The site on this HEAT repeat domain-containing protein from Oscillospiraceae poses an awkward chemical problem. It is mostly helical and rich in acidic side chains, mixed with arginines, tyrosines and a few aliphatic residues. A binder has to find something to pack against while compensating for the water it strips from polar groups.

The target sequence: MTEEIIERLEEYLGSEEFEYEAENCMEELDESGEGINAVLPLLRFLERHPMADISMTSAVVRYMEQFYGRGYENILMDSVRRRPTVHTVRMLGRLRNAAIDEGQDGEEFEDVLIDVLSSEAEDEIKDTVRELI

The starting nanobody (VHH): QVQLVESGGGLVQPGRSLRLSCAASGYTISGQIMAWYRQAPGKQRELVASIYSPRNIYYADSVKGRFTISRDNGKNTVYLQMNSLKPEDTAVYYCNVILGGYWGQGTQVTVSS

Predicted starting complex, target first:
Amino acid sequence: MTEEIIERLEEYLGSEEFEYEAENCMEELDESGEGINAVLPLLRFLERHPMADISMTSAVVRYMEQFYGRGYENILMDSVRRRPTVHTVRMLGRLRNAAIDEGQDGEEFEDVLIDVLSSEAEDEIKDTVRELI
Amino acid sequence: QVQLVESGGGLVQPGRSLRLSCAASGYTISGQIMAWYRQAPGKQRELVASIYSPRNIYYADSVKGRFTISRDNGKNTVYLQMNSLKPEDTAVYYCNVILGGYWGQGTQVTVSS
Repeated sequence: MTEEIIERLEEYLGSEEFEYEAENCMEELDESGEGINAVLPLLRFLERHPMADISMTSAVVRYMEQFYGRGYENILMDSVRRRPTVHTVRMLGRLRNAAIDEGQDGEEFEDVLIDVLSSEAEDEIKDTVRELI
Repeated sequence: QVQLVESGGGLVQPGRSLRLSCAASGYTISGQIMAWYRQAPGKQRELVASIYSPRNIYYADSVKGRFTISRDNGKNTVYLQMNSLKPEDTAVYYCNVILGGYWGQGTQVTVSS
């Protein structure tokens, strides 16, 4: 089920219909009851397409962010450590900002972002991190 | 200018109900993950309920079965129906767009005899 949904996301990636199809895919995923278990496969999909043109308001991003405060944070940090992408570094920046807004220092998220700058990530991804910090 | 304005708080006796509203302006809530948080004096802010979709709603264990989150996208408004209120529910209640950076000013709920 999750696998078939990911295959559809792959199929539509780069098309004008991607965000529309992503809405449909995420509705099906939501109905399947996979919950947070789908977050890792979705992050793996982003890791395979680290600079793809996917909106930060995409249903794919929103599906994962619904689990904020319920285990999403650690899964995302592991993904960025594994393979930074333009999307996941922005998602991590949102976690850092939320921590600061809630009166915390956001250091754990910031540290992961800073480590991207000394990694083998593409220049576009490093430039994205520089905009965030 | 984005604003989230909470209303519907007040002083009520234990066992009574209140309905909180969060009206958004300058921002469209459709397609966003909307949440209610609360903060009691001397405590950290805690997530009470969130709504991703009509079929995917989260409640904290302390309020499950008593509170109901809902949304009306046509009115750009989120609701929290709070039934069977307890003194432990006393807090300032905040509306929030999860990871969106927008918070309301809060509305006070006091449950006391």

All structures here are computed rather than measured, as is every verdict on whether an edit helps, harms or preserves binding. Numbering runs sequentially along each chain, without an antibody scheme.

## Mutant 1

Leu99Tyr, in the binder's CDR3, is computed to be strongly unfavorable against the starting design. Leucine rests against the target's Glu65, Tyr68 and Leu95, whereas the mutant cannot be placed reliably. The ring may be too bulky for that space.

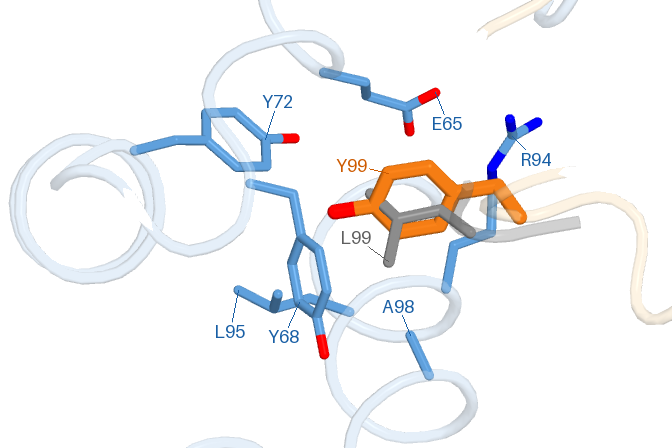
Leu99Tyr near target Glu65, Tyr68 and Leu95, with the old side chain gray, the new one orange and target residues blue. Each close-up shows one of several predicted models, with close polar atoms joined by dashes; only those that persist from model to model count as bonds in the text.

## Mutant 2

Together, Ile33Leu, Tyr58Arg and Leu99Tyr are computed to be unfavorable. Originally, Ile33 meets the target's Arg62, Glu65 and Gln66, and Tyr58 lies against its Arg70. No trustworthy pose emerges to explain the loss, though Leu99Tyr is already suspect.

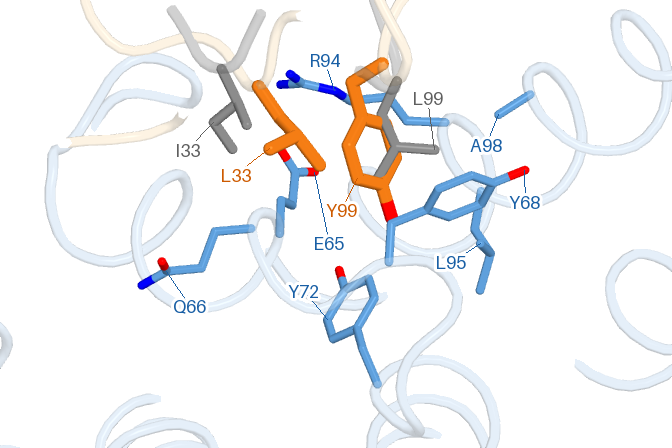
Leu99Tyr and Ile33Leu beside target Glu65, Gln66, Tyr68 and Leu95.

## Mutant 3

Tyr52Thr, in CDR2, is computed to be unfavorable. The tyrosine spans target Asp30, Arg62, Tyr63 and Gln66. Threonine is probably too short to do the same, although its placement is uncertain.

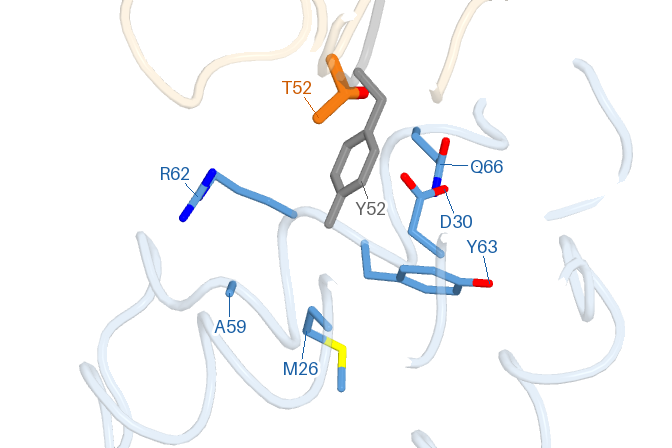
Tyr52Thr laid onto the earlier pose, near target Asp30, Arg62, Tyr63 and Gln66.

## Mutant 4

For Ile33Val, in CDR1, the computed effect is favorable, making this the best design so far. Valine keeps target Gln66 but gives up Arg62 and Glu65, and the binder's Tyr52 also loses touch with Arg62. Lost contacts do not explain a gain; perhaps the smaller side chain relieves crowding.

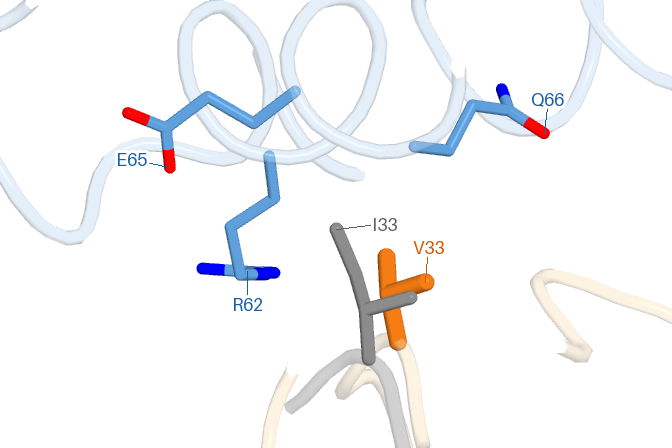
Ile33Val facing target Arg62, Glu65 and Gln66.

## Mutant 5

Tyr52Leu, added to the Val33 design, is computed to be very unfavorable. Tyrosine sits against target Asp30, Tyr63 and Gln66, while leucine only grazes Asp30, Arg62 and Gln66. Hydrophobicity alone seems a poor substitute for a broad, flat ring.

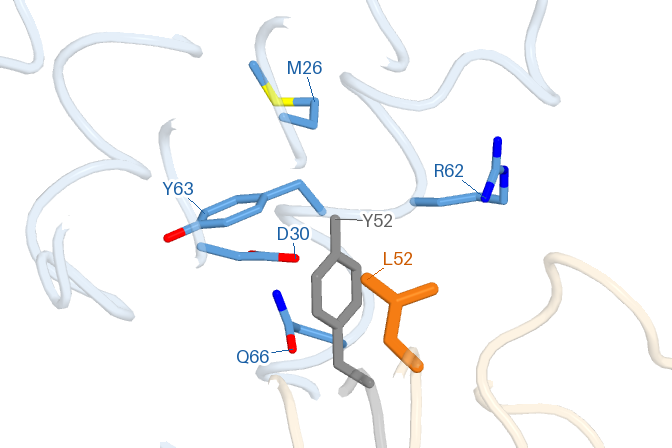
Tyr52Leu among target Asp30, Arg62, Tyr63 and Gln66.

## Mutant 6

The combination of Ser53Lys, Asn56Ser and Ile98Tyr is computed to be unfavorable. Lys53 trades a hydrogen bond to target Asp30 for a salt bridge to Glu23. Ser56 bonds to target Asp30 and Gln66, and Tyr98 adds contact with Gln66 and a bond to the Tyr68 backbone. Elsewhere, binder Tyr37 and Leu99 gain hydrogen bonds to target Glu102 and Arg94 respectively, but Tyr52 leaves Asp30. The disturbance around Asp30 may outweigh the gains, though no single edit can be blamed.

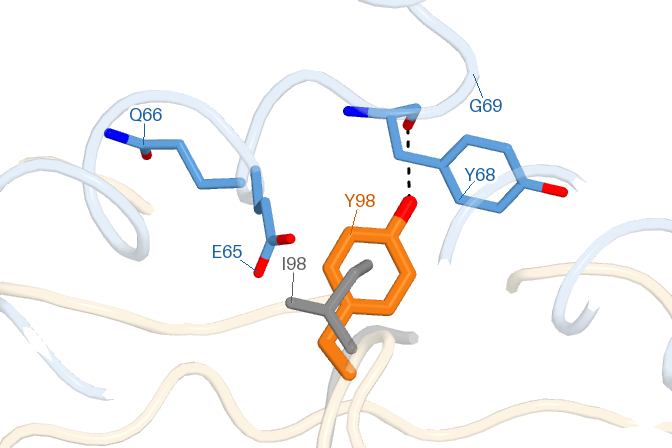
Ile98Tyr beside target Gln66, Tyr68 and Gly69.

## Mutant 7

Gln32Gly is computed to be roughly neutral and is not kept. Both residues merely brush target Arg62, so the glutamine side chain probably contributes little.

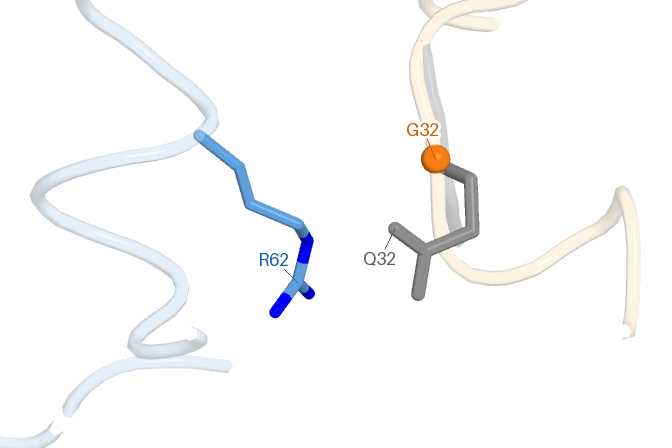
Gln32Gly next to target Arg62.

## Mutant 8

With Gly31Asn, Ser50Thr and Leu99Tyr, the computed result is strongly unfavorable. Beforehand, the Gly31 backbone bonds to target Arg62 and Ser50 skims Gln66; afterwards, the binding geometry is unreliable. Leu99Tyr could account for the loss, given its effect alone.

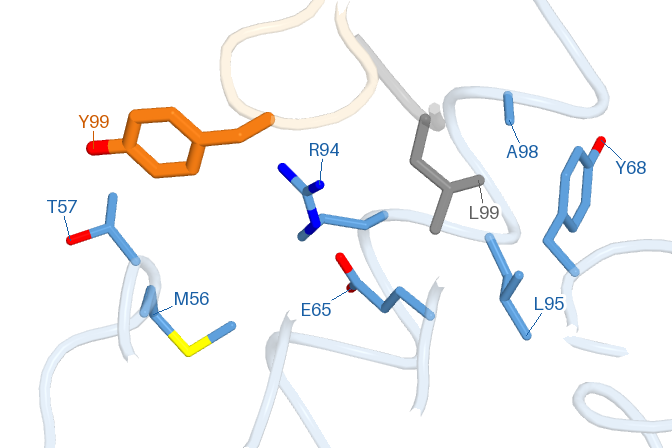
Leu99Tyr laid onto the earlier pose, near target Glu65, Tyr68, Arg94 and Leu95.

## Mutant 9

Tyr58Asn is computed to make little difference, so tyrosine stays. Asparagine still lies against target Arg70, suggesting that this contact does not require a ring.

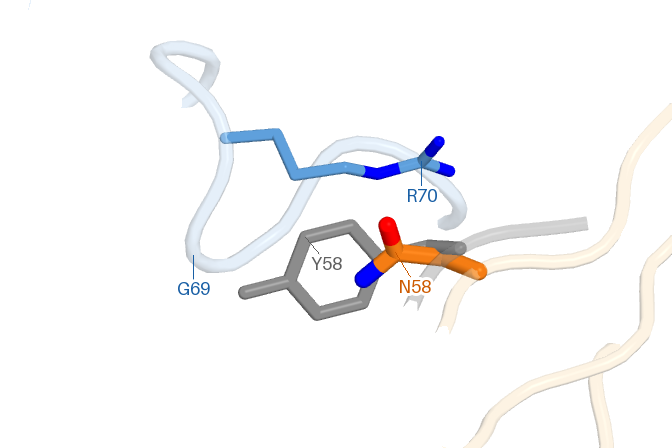
Tyr58Asn beside target Gly69 and Arg70.

## Mutant 10

Gln32Gly, Arg55Thr and Asn56Ser are together computed to be strongly favorable, and all three join Val33 in the best design so far. Arg55 has a salt bridge to target Asp30 and contact with Glu31, which Thr55 replaces with a hydrogen bond to Asp30. Ser56 preserves asparagine's bond to that aspartate, and Gly32 remains peripheral. Farther away, binder Leu99 gains packing and a backbone hydrogen bond with target Arg94.

Short hydroxyl side chains can engage a carboxylate without immobilizing a long arginine, which may let the binder settle better. Gln32Gly alone is neutral, pointing toward the CDR2 pair, but neither of those edits is isolated.

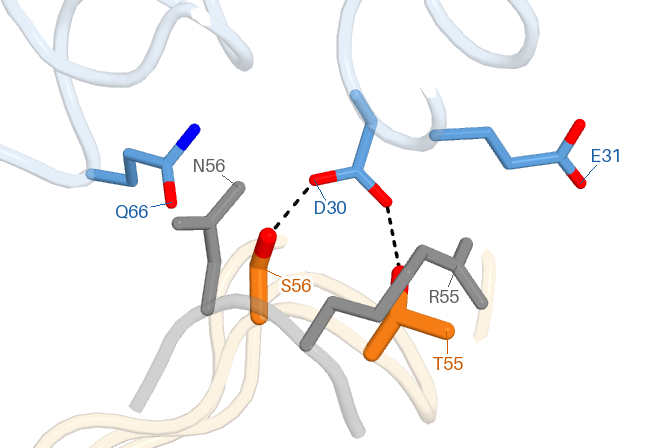
Asn56Ser and Arg55Thr near target Asp30, Glu31 and Gln66.

## Mutant 11

Combining Val33Leu, Tyr52Val and Tyr58Trp is computed to be highly unfavorable. Leu33 adds target Glu65 and Trp58 retains Arg70, but Val52 reaches only Gln66, where tyrosine also covers Asp30, Arg62 and Tyr63. Losing that ring is the likeliest cause, in line with the single edits there.

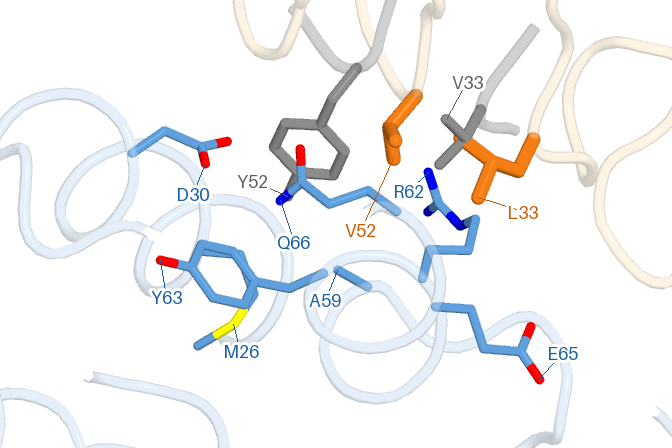
Tyr52Val and Val33Leu facing target Asp30, Arg62, Tyr63, Glu65 and Gln66.

## Mutant 12

Tyr52Thr, now made in the best design so far, is computed to be strongly unfavorable. Threonine touches target Arg62 and bonds to Gln66, but abandons Asp30 and Tyr63. Binder Ser53 and Thr55 lose their bonds to Asp30, and Leu99 its bond to Arg94, despite new contacts from Val33 and Ser56. The ring appears to support the surrounding network too.

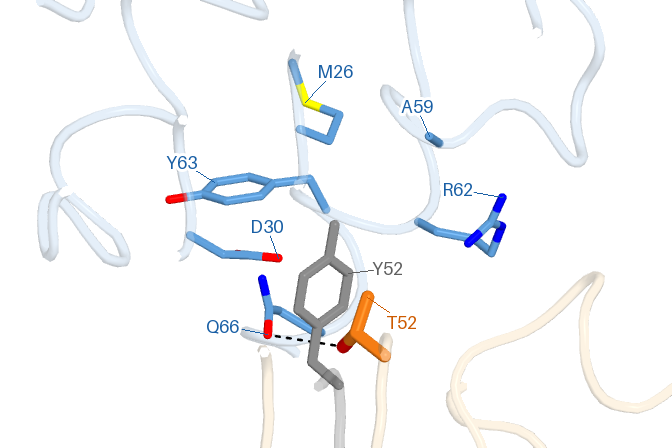
Tyr52Thr among target Asp30, Arg62, Tyr63 and Gln66.

## Mutant 13

The computed effect of Tyr58Glu is very unfavorable. One might expect a salt bridge with target Arg70, tyrosine's partner. Instead the nanobody adopts a different pose, with Glu58 bonding to target Ser55 and touching Met56. Extra negative charge may sit poorly on this acidic protein.

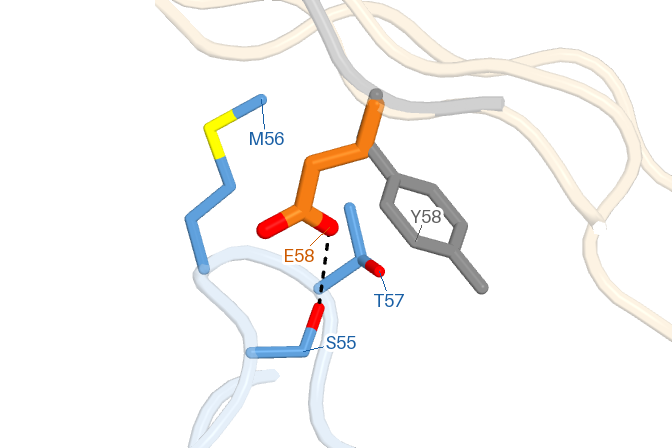
Tyr58Glu near target Ser55, Met56 and Thr57, with the old binder laid onto the new pose.

## Mutant 14

Val33Lys is computed to be highly unfavorable. Lysine keeps target Gln66, reaches Arg62 and forms a salt bridge with Glu65, while binder Leu99 loses its backbone bond to Arg94. Accommodating a long, charged side chain may cost more than the ion pair returns.

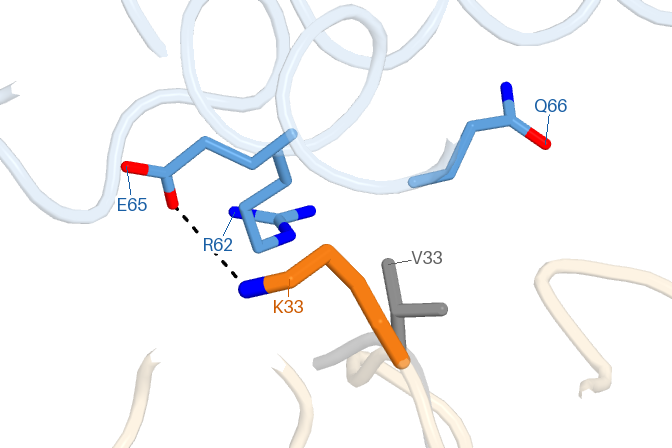
Val33Lys facing target Arg62, Glu65 and Gln66.

## Mutant 15

Tyr52Ile, Thr55Gly and Leu99Asn are computed to be strongly unfavorable as a set. They remove the central ring, a hydroxyl bonded to target Asp30 and the leucine against target Tyr68 and Leu95. Without a dependable pose, these losses cannot be weighed separately.

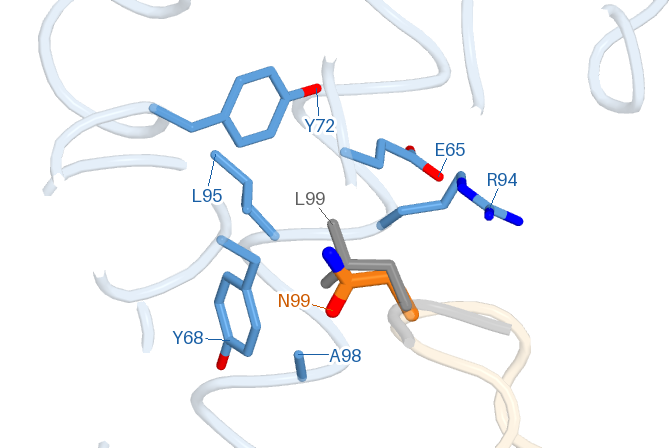
Leu99Asn laid onto the earlier pose, near target Glu65, Tyr68, Arg94 and Leu95.

## Mutant 16

Ile98Leu is computed to be favorable and is carried forward. Leucine keeps target Tyr68 and adds Gln66. The binder's framework also gains contacts: Tyr37 touches and hydrogen-bonds to target Glu102, and Gln44 bonds to the backbone of target Gly103. Moving the side chain's branch outward may allow this face to seat more closely.

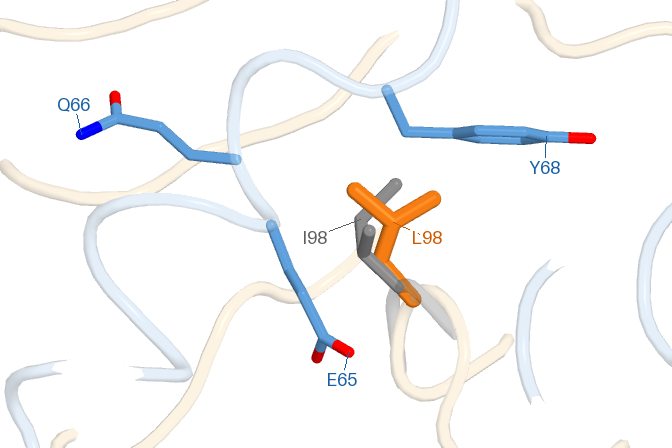
Ile98Leu beside target Glu65, Gln66 and Tyr68.

## Mutant 17

For Val33Pro, the computed outcome is very unfavorable. Proline still meets target Gln66, but binder Leu99 loses its backbone bond to Arg94. Proline's constrained backbone and missing amide hydrogen may distort the binding face.

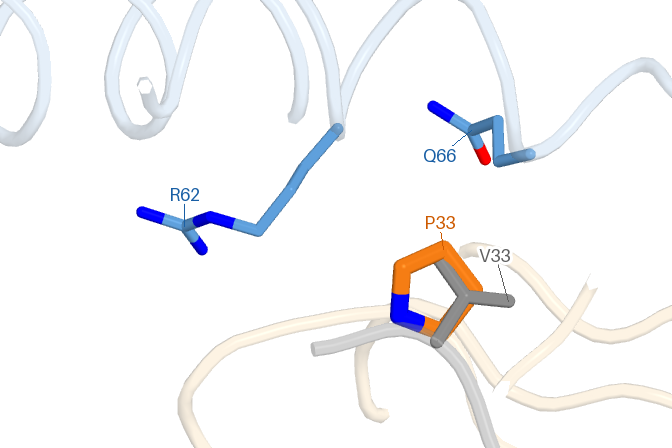
Val33Pro near target Arg62 and Gln66.

## Mutant 18

Gly31Asn is computed to be about neutral, and glycine stays. The hydrogen bond to target Arg62 survives, presumably because it comes from the backbone. Binder Leu98 loses contact with Gln66 at no evident cost.

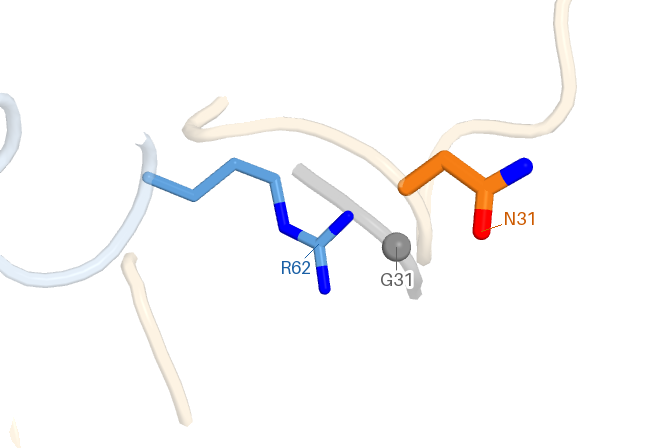
Gly31Asn next to target Arg62.

## What the predictions favor

The overall best is mutant 16, carrying Gln32Gly, Ile33Val, Arg55Thr, Asn56Ser and Ile98Leu. It is computed to be far more favorable than the start, with a confidently predicted interface.

Its sequence: QVQLVESGGGLVQPGRSLRLSCAASGYTISGGVMAWYRQAPGKQRELVASIYSPTSIYYADSVKGRFTISRDNGKNTVYLQMNSLKPEDTAVYYCNVLLGGYWGQGTQVTVSS

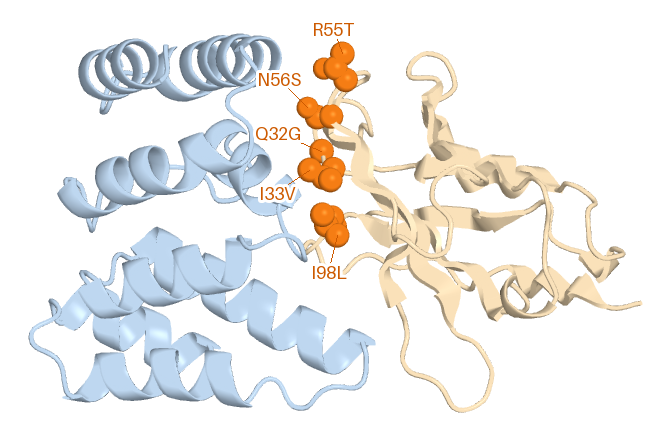
The whole final complex, with the target pale blue, the binder pale orange and side chains that differ from the start as orange spheres.

The predictions favor an interface built around binder Tyr52, whose ring covers target Asp30, Arg62, Tyr63 and Gln66. Beside it, they favor small hydroxyl residues as a group at 53, 55 and 56, with Ser53 and Ser56 bonding to Asp30 in the final model. Compact valine suits position 33. Leucines suit 98 and 99, both against target Tyr68, with Leu99 also reaching Glu65, Leu95 and Arg94. Framework Tyr37, Gln44, Arg45 and Trp103 add hydrogen bonds along target Asp101 to Gly103, although no edit tests them.

Binder positions 31 and 32 look tolerant, and 58 accepts tyrosine or asparagine. The predictions argue against smaller, nonaromatic residues at 52, tyrosine at 99, lysine or proline at 33, and glutamate at 58. Despite the target's many charges, they favor well-fitting neutral side chains over the added salt bridges tried here.